# Antibody changes against an archaeal TRASH domain-containing protein

A glutamate on a helix sits at the heart of this site on the target, a TRASH domain-containing protein from Archaea. Other acidic residues line the helical surface, beside a strand bearing a phenylalanine. The binder is an antibody Fv.

Target sequence: MRSITISWLGWREVDSLRVPEKGCALCEATWGDYWEDVEGQRMFFCCDICAVEFKNMIREIKDQTGWNIIDEIKMTGDYRGRDCIALRNSEKYHFFIRFGSRGQIEAFMAKIG

Starting Fv: VH: QVQLVQSGAEVKKPGASVKVSCKASGYTFTTIYIHWVRQAPGQGLEWMGSINLNTGRTKYNEKFKGKATMTSDTSASTAYMELSSLRSDDTAVYYCARGETLRSPMYYWGQGTTVTVSS VL: DIVMTQSPSTLSASVGDRVTITCKASQSIHFKLAWYQQKPGKAPKLLISDAPTLQSGVPSRFSGSGSGTEFTLTISSLQPDDFATYFCQQSYSGPSTFGQGTKLEIK

Predicted starting complex, target first:
């Protein structure tokens, strides 16, 4: 089962001329050419749909938690169903997210524990 | 299945207040955002604000701050909207609607509550 | 605030016609556009989300297209049940906003 960690802790240089080995931050596709700044870090997406919906996930986490900043998101599964943990300092926020075939958020559920 | 049932129609005089309720059913253990949408007679739809039924967190359209107060009773799965200092131009149908996230489409709608303000 | 402008405001058409309603955003909303149908005395009903995504139970004669600032709702063969007012909505940024509505009248 693939696990992805996205971290906004620390600066990273990114070669935006090359598709990352892990691919699109949302769907893991290795095609496309859409780059976007998310929370101050340059990130790769296969298309604008994935970028927009990834940013919507970020905004939803903030709306649910009241956090202004997210340090990390750990995701297990694929875009059709992910169990996720968002981290801010010592706080954790557990959620499930599922994206539709076009990349749109279809489900977002807070998890207890 | 999801249902949103609103309180009944209200007739009020200017200066009064009114509290509209919206009871959500058909869910267990999910995030529930209730949006309030206004439609004045013969007019379009206006988003007034939203409340997370689980946390009580609110987001208001700036236009309606001070007019509308949104609250919830999580144990009853009910959202409330109170309109204060009613004026005749507050006459409208007030809908509650539900989305999966704050920025998702409104998949389910209540039947609407007609508020009539007349002197 | 993102202003959503619909055209036309009123549209008269006959059963069987192909009709198109346009929604224009004052700035890019990417694909985050929804279409609603509202019949007199009823709550709005979601038809299409995320620009082209048809909701379950909505007839296939309805379709949506567009991205960025310009979007269309198309009814490929108008039926009597399609007499209604149609609203677009953005939920991309700031307060969610609706178009002013398009009243579809059947001749």
């Amino acid at each position: 089962m693939r696990s992805i960690t996205i971290s906004w802790l620390g600066w990273r240089e990114v070669d935006s001329l090359r598709v990352p080995e892990k691919g699109c931050a949302l769907c893991e596709a290795t095609w496309g050419d859409y780059w976007e700044d998310v929370e101050g870090q340059r990130m790769f997406f296969c298309c604008d749909i994935c970028a927009v919906e990834f940013k919507n996930m970020i905004r939803e986490i903030k709306d649910q938690t009241g956090w202004n900043i997210i340090d990390e998101i750990k995701m297990t599964g694929d875009y059709r169903g992910r169990d996720c943990i968002a981290l801010r300092n010592s706080e954790k926020y557990h959620f499930f997210i599922r994206f539709g075939s076009r990349g749109q958020i279809e489900a977002f559920m807070a998890k207890i524990g | 299945q999801v249902q949103l049932v609103q309180s009944g129609a209200e007739v009020k005089k200017p200066g009064a207040s009114v509290k509209v309720s919206c009871k959500a059913s058909g869910y267990t253990f999910t995030t529930i955002y209730i949006h309030w949408v206004r439609q004045a007679p013969g007019q379009g739809l206006e988003w007034m604000g939203s409340i997370n039924l689980n946390t009580g967190r609110t987001k208001y359209n700036e236009k309606f701050k001070g007019k509308a107060t949104m609250t919830s009773d999580t144990s009853a799965s009910t959202a409330y909207m109170e309109l204060s200092s009613l004026r005749s131009d507050d006459t409208a149908v007030y809908y509650c609607a539900r989305g999966e996230t704050l920025r998702s489409p409104m998949y389910y709608w209540g039947q609407g509550t007609t508020v009539t303000v007349s002197s | 605030d993102i202003v959503m402008t619909q055209s036309p405001s009123t549209l008269s058409a006959s059963v069987g016609d192909r009709v198109t309603i346009t929604c224009k955003a004052s700035q890019s909303i990417h694909f985050k556009l929804a279409w609603y149908q509202q019949k007199p005395g009823k709550a709005p009903k979601l038809l299409i989300s995320d620009a082209p995504t048809l909701q379950s139970g909505v007839p296939s004669r309805f379709s949506g297209s567009g991205s960025g600032t310009e979007f269309t709702l198309t009814i490929s063969s108008l039926q009597p049940d399609d007499f209604a007012t149609y609203f677009c909505q953005q939920s991309y940024s700031g307060p969610s906003t609706f178009g002013q509505g398009t009243k579809l009248e059947i001749k």

Every structure and every shift in binding described here comes from computation, not measurement. Numbering runs sequentially along each chain. Each mutant is built on and compared with the current lead, initially the starting Fv.

## Mutant 1

The changes are heavy-chain Y to H at position 33 (CDR-H1) and light-chain F to L at position 31 (CDR-L1). The tyrosine hydrogen-bonds to target E60 and Q64, and the phenylalanine rests against target I49, V52 and E53. Is this a stronger or weaker binder?

Prediction: Stronger, and it becomes the current lead. Of those target partners, histidine keeps only E60 and leucine only I49. Heavy-chain N52 switches its hydrogen bond from target Q64 to D63, while heavy-chain T55 and L102 gain packing. Smaller side chains may let the loops settle differently, though this mutant cannot separate the two changes.

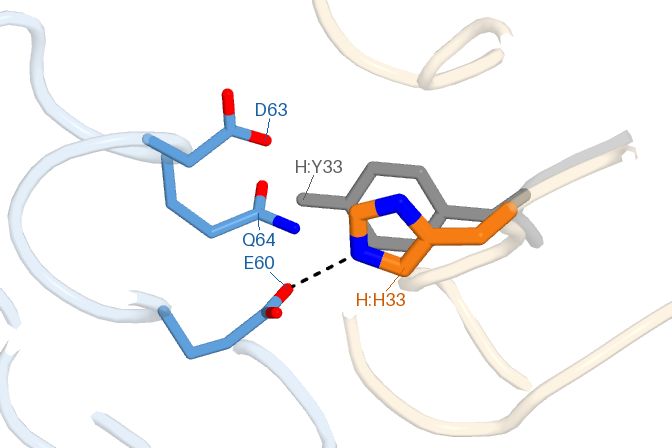
Heavy-chain Y to H at position 33, with the old side chain gray, the new one orange, and target E60, D63 and Q64 blue. Each close-up shows one of several predicted models, with close polar atoms joined by dashes; the description keeps to bonds found in a majority of the models.

## Mutant 2

Heavy-chain T101, in CDR-H3, lies against target E60 and F108. What is the verdict on T to S at position 101?

Prediction: Highly detrimental. No reliable bound structure emerges. Serine keeps the hydroxyl but lacks threonine's methyl group, which may supply packing or steady the loop.

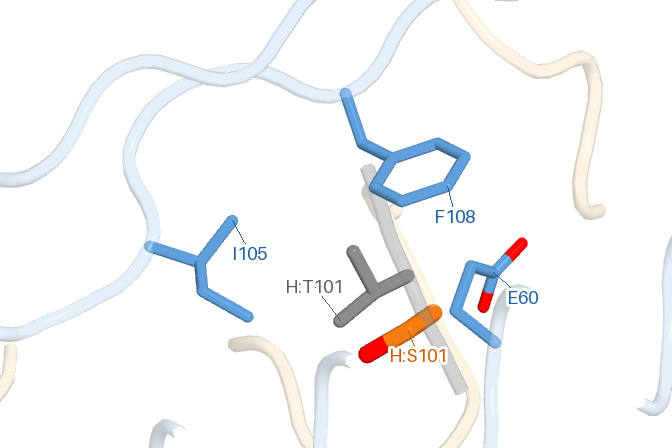
Heavy-chain T to S at position 101, overlaid on the earlier pose, with target E60, I105 and F108.

## Mutant 3

Heavy-chain H33 hydrogen-bonds to target E60, and light-chain P52, in CDR-L2, touches target R102. Do H to V at position 33 and P to Q at position 52 make a weaker binder?

Prediction: Yes, far weaker, with an uncertain pose. Valine's side chain cannot hydrogen-bond and glutamine lacks proline's rigidity, so either could be responsible.

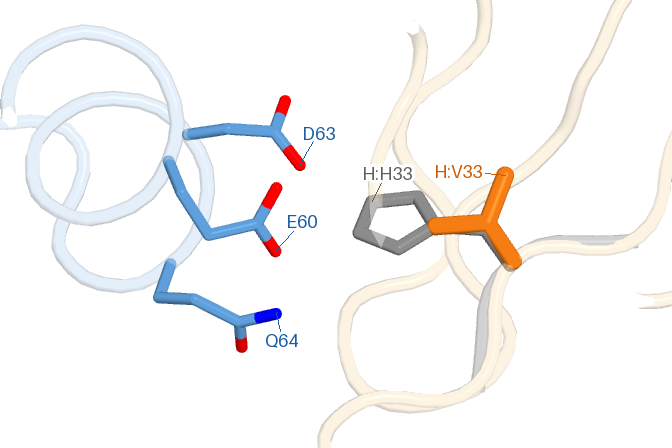
Heavy-chain H to V at position 33, overlaid on the earlier pose, with target E60, D63 and Q64.

## Mutant 4

Heavy-chain T55 (CDR-H2) sits against target Q64, while heavy-chain E100 (CDR-H3) only grazes target E60 and E106 to F108. True or false: T to I at position 55 plus E to D at position 100 strengthens binding?

Prediction: False; binding gets much weaker. The Fv cannot be placed reliably, so contacts do not reveal whether the bulkier isoleucine or the shorter acid is at fault.

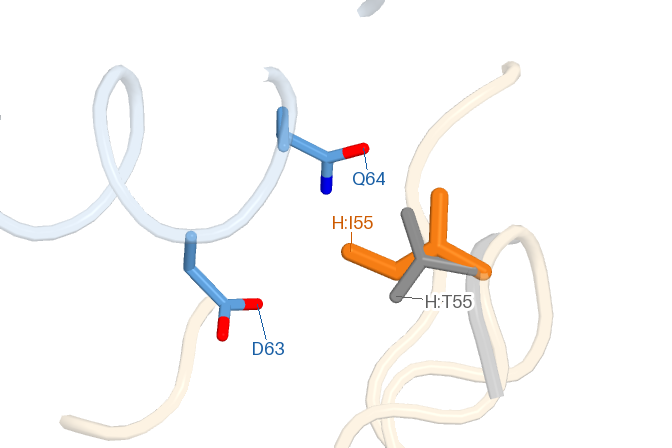
Heavy-chain T to I at position 55, overlaid on the earlier pose, with target D63 and Q64.

## Mutant 5

Heavy-chain R57, in CDR-H2, lies along target D63 and hydrogen-bonds to its backbone. Does R to I at position 57 raise binding?

Prediction: It doesn't; it lowers it sharply and leaves the pose in doubt. Isoleucine offers neither a side-chain hydrogen bond nor a positive charge, both probably useful on this acidic surface.

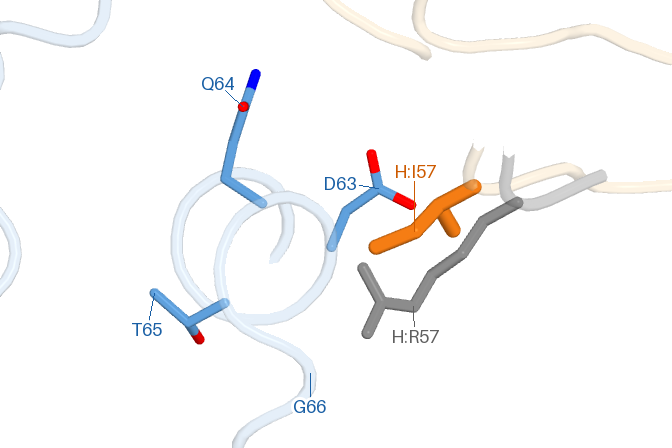
Heavy-chain R to I at position 57, with target D63 to G66.

## Mutant 6

Heavy-chain T to N at position 55 now accompanies R to I at position 57, replacing residues that touch target Q64 and D63, respectively. Any binding penalty?

Prediction: Yes, a large one, with no dependable structure. The arginine replacement was damaging alone and could explain this, so asparagine's own effect is unknown.

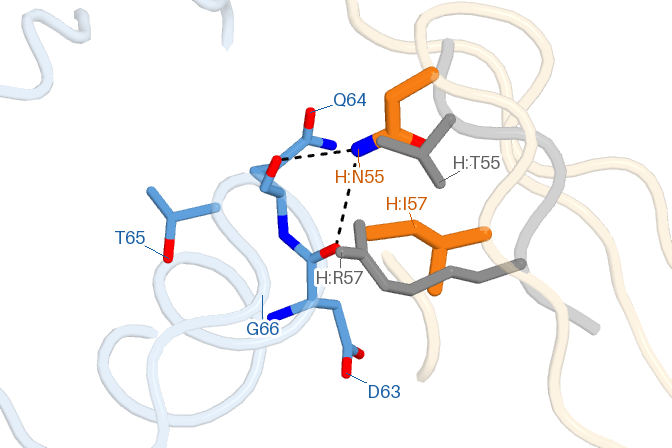
Heavy-chain R to I at position 57 and T to N at position 55, with target D63 to G66.

## Mutant 7

Heavy-chain T31, in CDR-H1, leans on target F108. Does T to Q at position 31 give a stronger or weaker binder than the current lead?

Prediction: Much weaker. The bound arrangement is unclear, but glutamine may be too long to fit beside the target's strand.

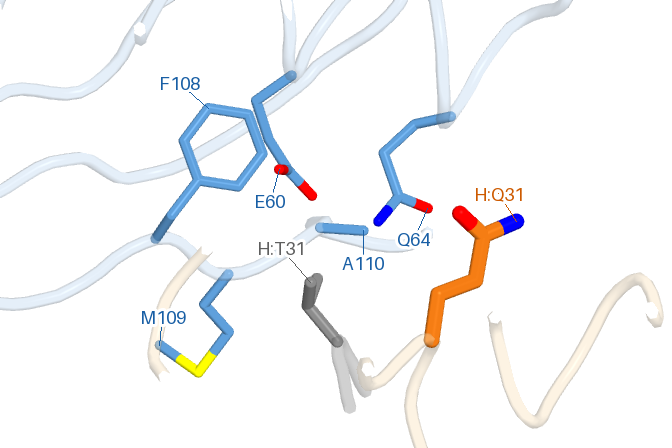
Heavy-chain T to Q at position 31, overlaid on the earlier pose, with target E60, Q64 and F108 to A110.

## Mutant 8

Light-chain L31 touches target I49. What is the verdict on L to S at position 31?

Prediction: Beneficial, and this becomes the current lead. Serine still touches target I49, so the contacts do not explain the gain. A large hydrophobic side chain appears unnecessary here.

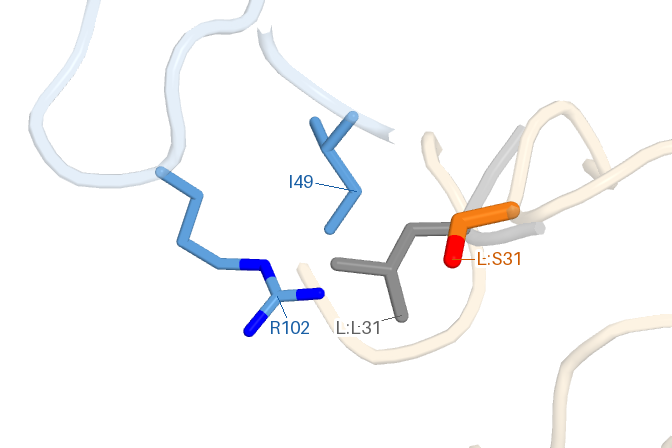
Light-chain L to S at position 31, with target I49 and R102.

## Mutant 9

Heavy-chain E100 makes only glancing contact with target E106, A107 and F108. Does E to L at position 100 make a weaker binder?

Prediction: No, a stronger one, which takes over as the current lead. Leucine nestles against target I105, E106 and A107. Heavy-chain F29 and T30 gain hydrogen bonds to the backbone of target A110 and F108, respectively, and heavy-chain T31 reaches target Q64. Replacing an acid near target E106 with a nonpolar group probably eases repulsion and lets CDR-H1 approach the strand.

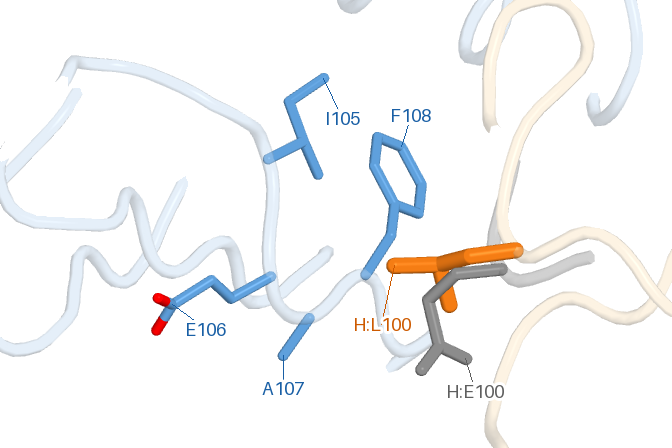
Heavy-chain E to L at position 100, with target I105 to F108.

## Mutant 10

Light-chain D50 (CDR-L2) touches target Q104 and sits near the like-charged target E53. Light-chain Y92 (CDR-L3) covers target V52. True or false: D to N at position 50 plus Y to R at position 92 strengthens binding?

Prediction: False; binding is far weaker, and no trustworthy pose results. Losing aromatic packing may outweigh any relief of repulsion, but neither change is tested alone.

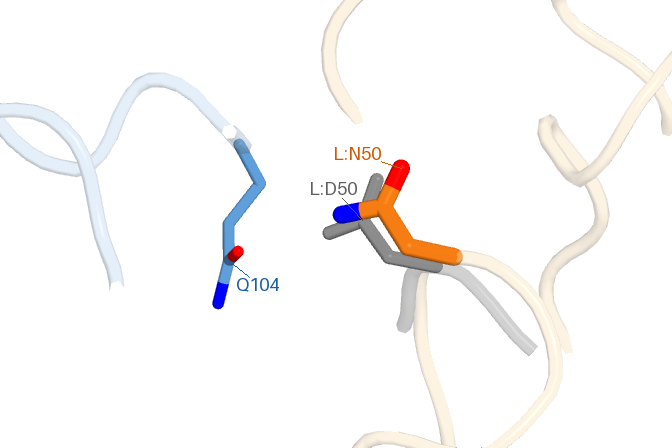
Light-chain D to N at position 50, with target Q104.

## Mutant 11

Heavy-chain T31 now contacts target E60, Q64 and F108, hydrogen-bonding to the F108 backbone. Light-chain D50 remains beside target Q104 and E53. Does T to S at position 31 with D to E at position 50 raise binding?

Prediction: It doesn't; it lowers it. Serine hydrogen-bonds to target E60 and Q64 and still touches F108, but the backbone bonds disappear. Glutamate keeps aspartate's contacts, including the nearby like charge. A looser hold on the strand is a plausible cause, though either change could contribute.

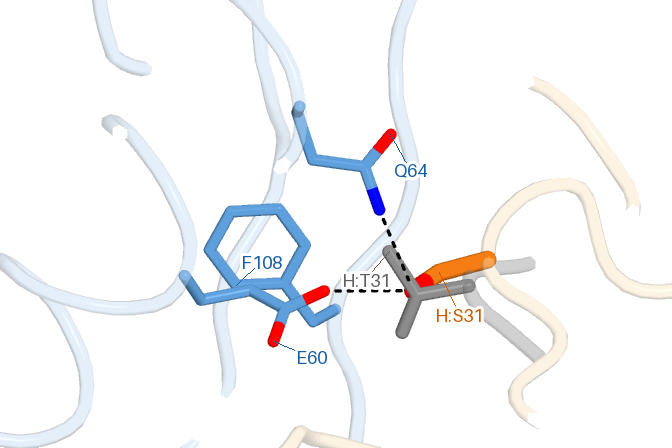
Heavy-chain T to S at position 31, with target E60, Q64 and F108.

## Mutant 12

Heavy-chain T101 now fits against target E60 and I105. Any binding penalty from T to H at position 101?

Prediction: Yes, a severe one, and the complex is poorly defined. Since the smaller serine also fares badly, this spot seems to suit threonine's size and branched shape.

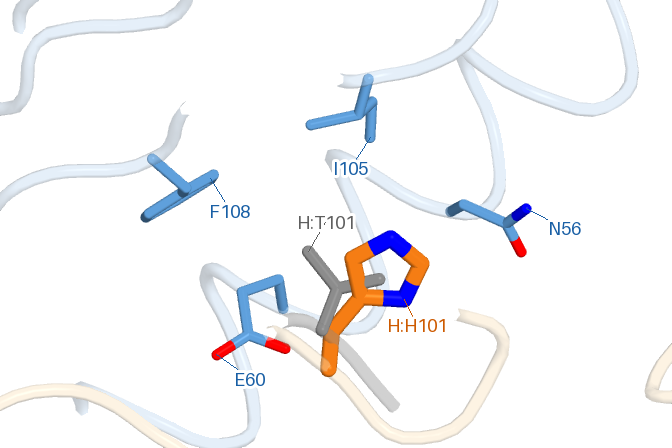
Heavy-chain T to H at position 101, overlaid on the earlier pose, with target N56, E60, I105 and F108.

## Mutant 13

Heavy-chain H33 rests on target E60 and hydrogen-bonds to it. Does H to Y at position 33, restoring the starting residue, give a stronger or weaker binder?

Prediction: Far weaker. Tyrosine bonds to both target E60 and Q64, yet heavy-chain F29 and T30 lose their bonds to the strand, and heavy-chain T31 loses its packing against target Q64. The larger ring may hold CDR-H1 away, costing more than its extra hydrogen bond returns.

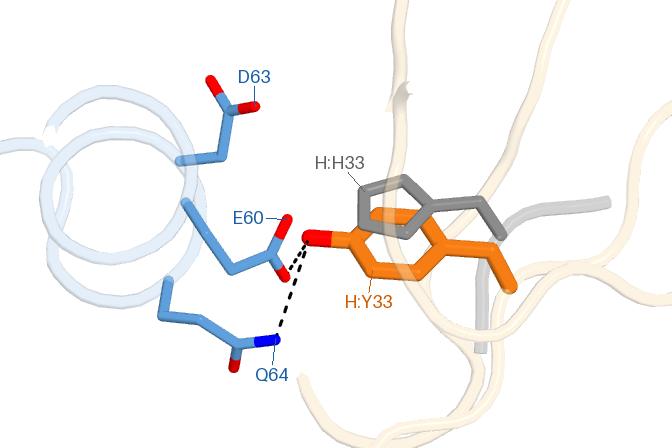
Heavy-chain H to Y at position 33, with target E60, D63 and Q64.

## Mutant 14

Light-chain Y92 lies over target V52. What is the verdict on Y to E at position 92?

Prediction: Strongly detrimental. Glutamate hardly reaches target V52. Light-chain H30 loses its bond to target D48, light-chain S31 leaves target I49, and heavy-chain F29 loses its bond to target A110. A charged side chain probably makes a poor cover for this hydrophobic spot.

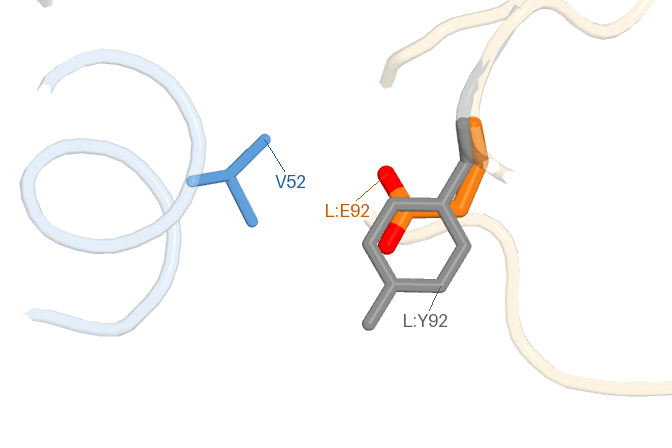
Light-chain Y to E at position 92, with target V52.

## Mutant 15

Heavy-chain H33 and T101 both touch target E60, and the threonine also meets target I105. Do H to Y at position 33 and T to S at position 101 make a weaker binder?

Prediction: Yes, much weaker, without a credible pose. Each change is unfavorable alone, and nothing suggests that one compensates for the other.

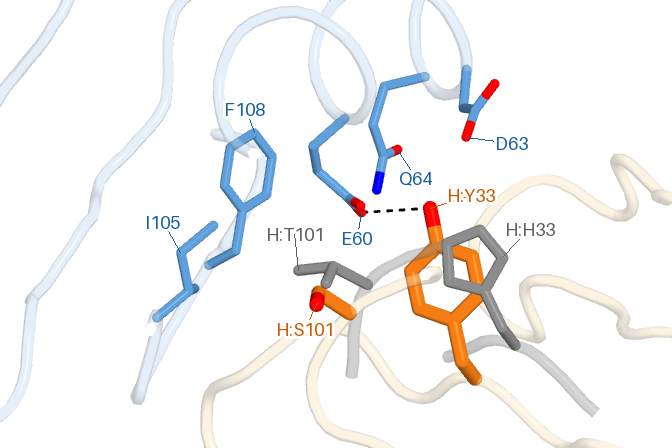
Heavy-chain H to Y at position 33 and T to S at position 101, with target E60, D63, Q64, I105 and F108.

## The best design

Mutant 9 ranks highest and is predicted to bind far better than the starting Fv. It carries heavy-chain Y to H at position 33, heavy-chain E to L at position 100, and light-chain F to S at position 31, by way of leucine.

Final Fv: VH: QVQLVQSGAEVKKPGASVKVSCKASGYTFTTIHIHWVRQAPGQGLEWMGSINLNTGRTKYNEKFKGKATMTSDTSASTAYMELSSLRSDDTAVYYCARGLTLRSPMYYWGQGTTVTVSS VL: DIVMTQSPSTLSASVGDRVTITCKASQSIHSKLAWYQQKPGKAPKLLISDAPTLQSGVPSRFSGSGSGTEFTLTISSLQPDDFATYFCQQSYSGPSTFGQGTKLEIK

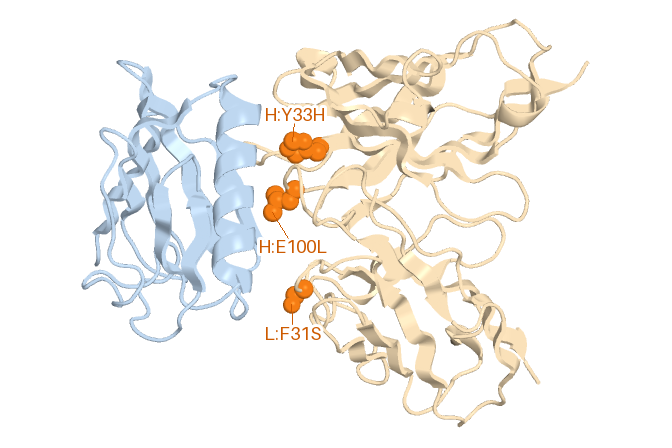
The whole final complex, with the target pale blue, the binder pale orange, and side chains that differ from the start as orange spheres.

## What does this target want from a binder?

Around target E60 and the neighboring strand, the predictions favor a close fit: histidine at heavy-chain position 33, threonines at heavy-chain positions 31 and 101, and nonpolar leucine at heavy-chain position 100. With these in place, CDR-H1 hydrogen-bonds to the backbone of target F108 and A110.

Toward the edges, they favor heavy-chain R57 against target D63, aromatic light-chain Y92 over target V52, and a small residue at light-chain position 31. Light-chain H30 and K32 make polar contacts with target D48 and E53, though neither is varied.

They argue against extra bulk at heavy-chain positions 31, 33 and 101, trimming heavy-chain T101 to serine, a hydrophobic replacement for heavy-chain R57, and acids at heavy-chain position 100 or light-chain position 92.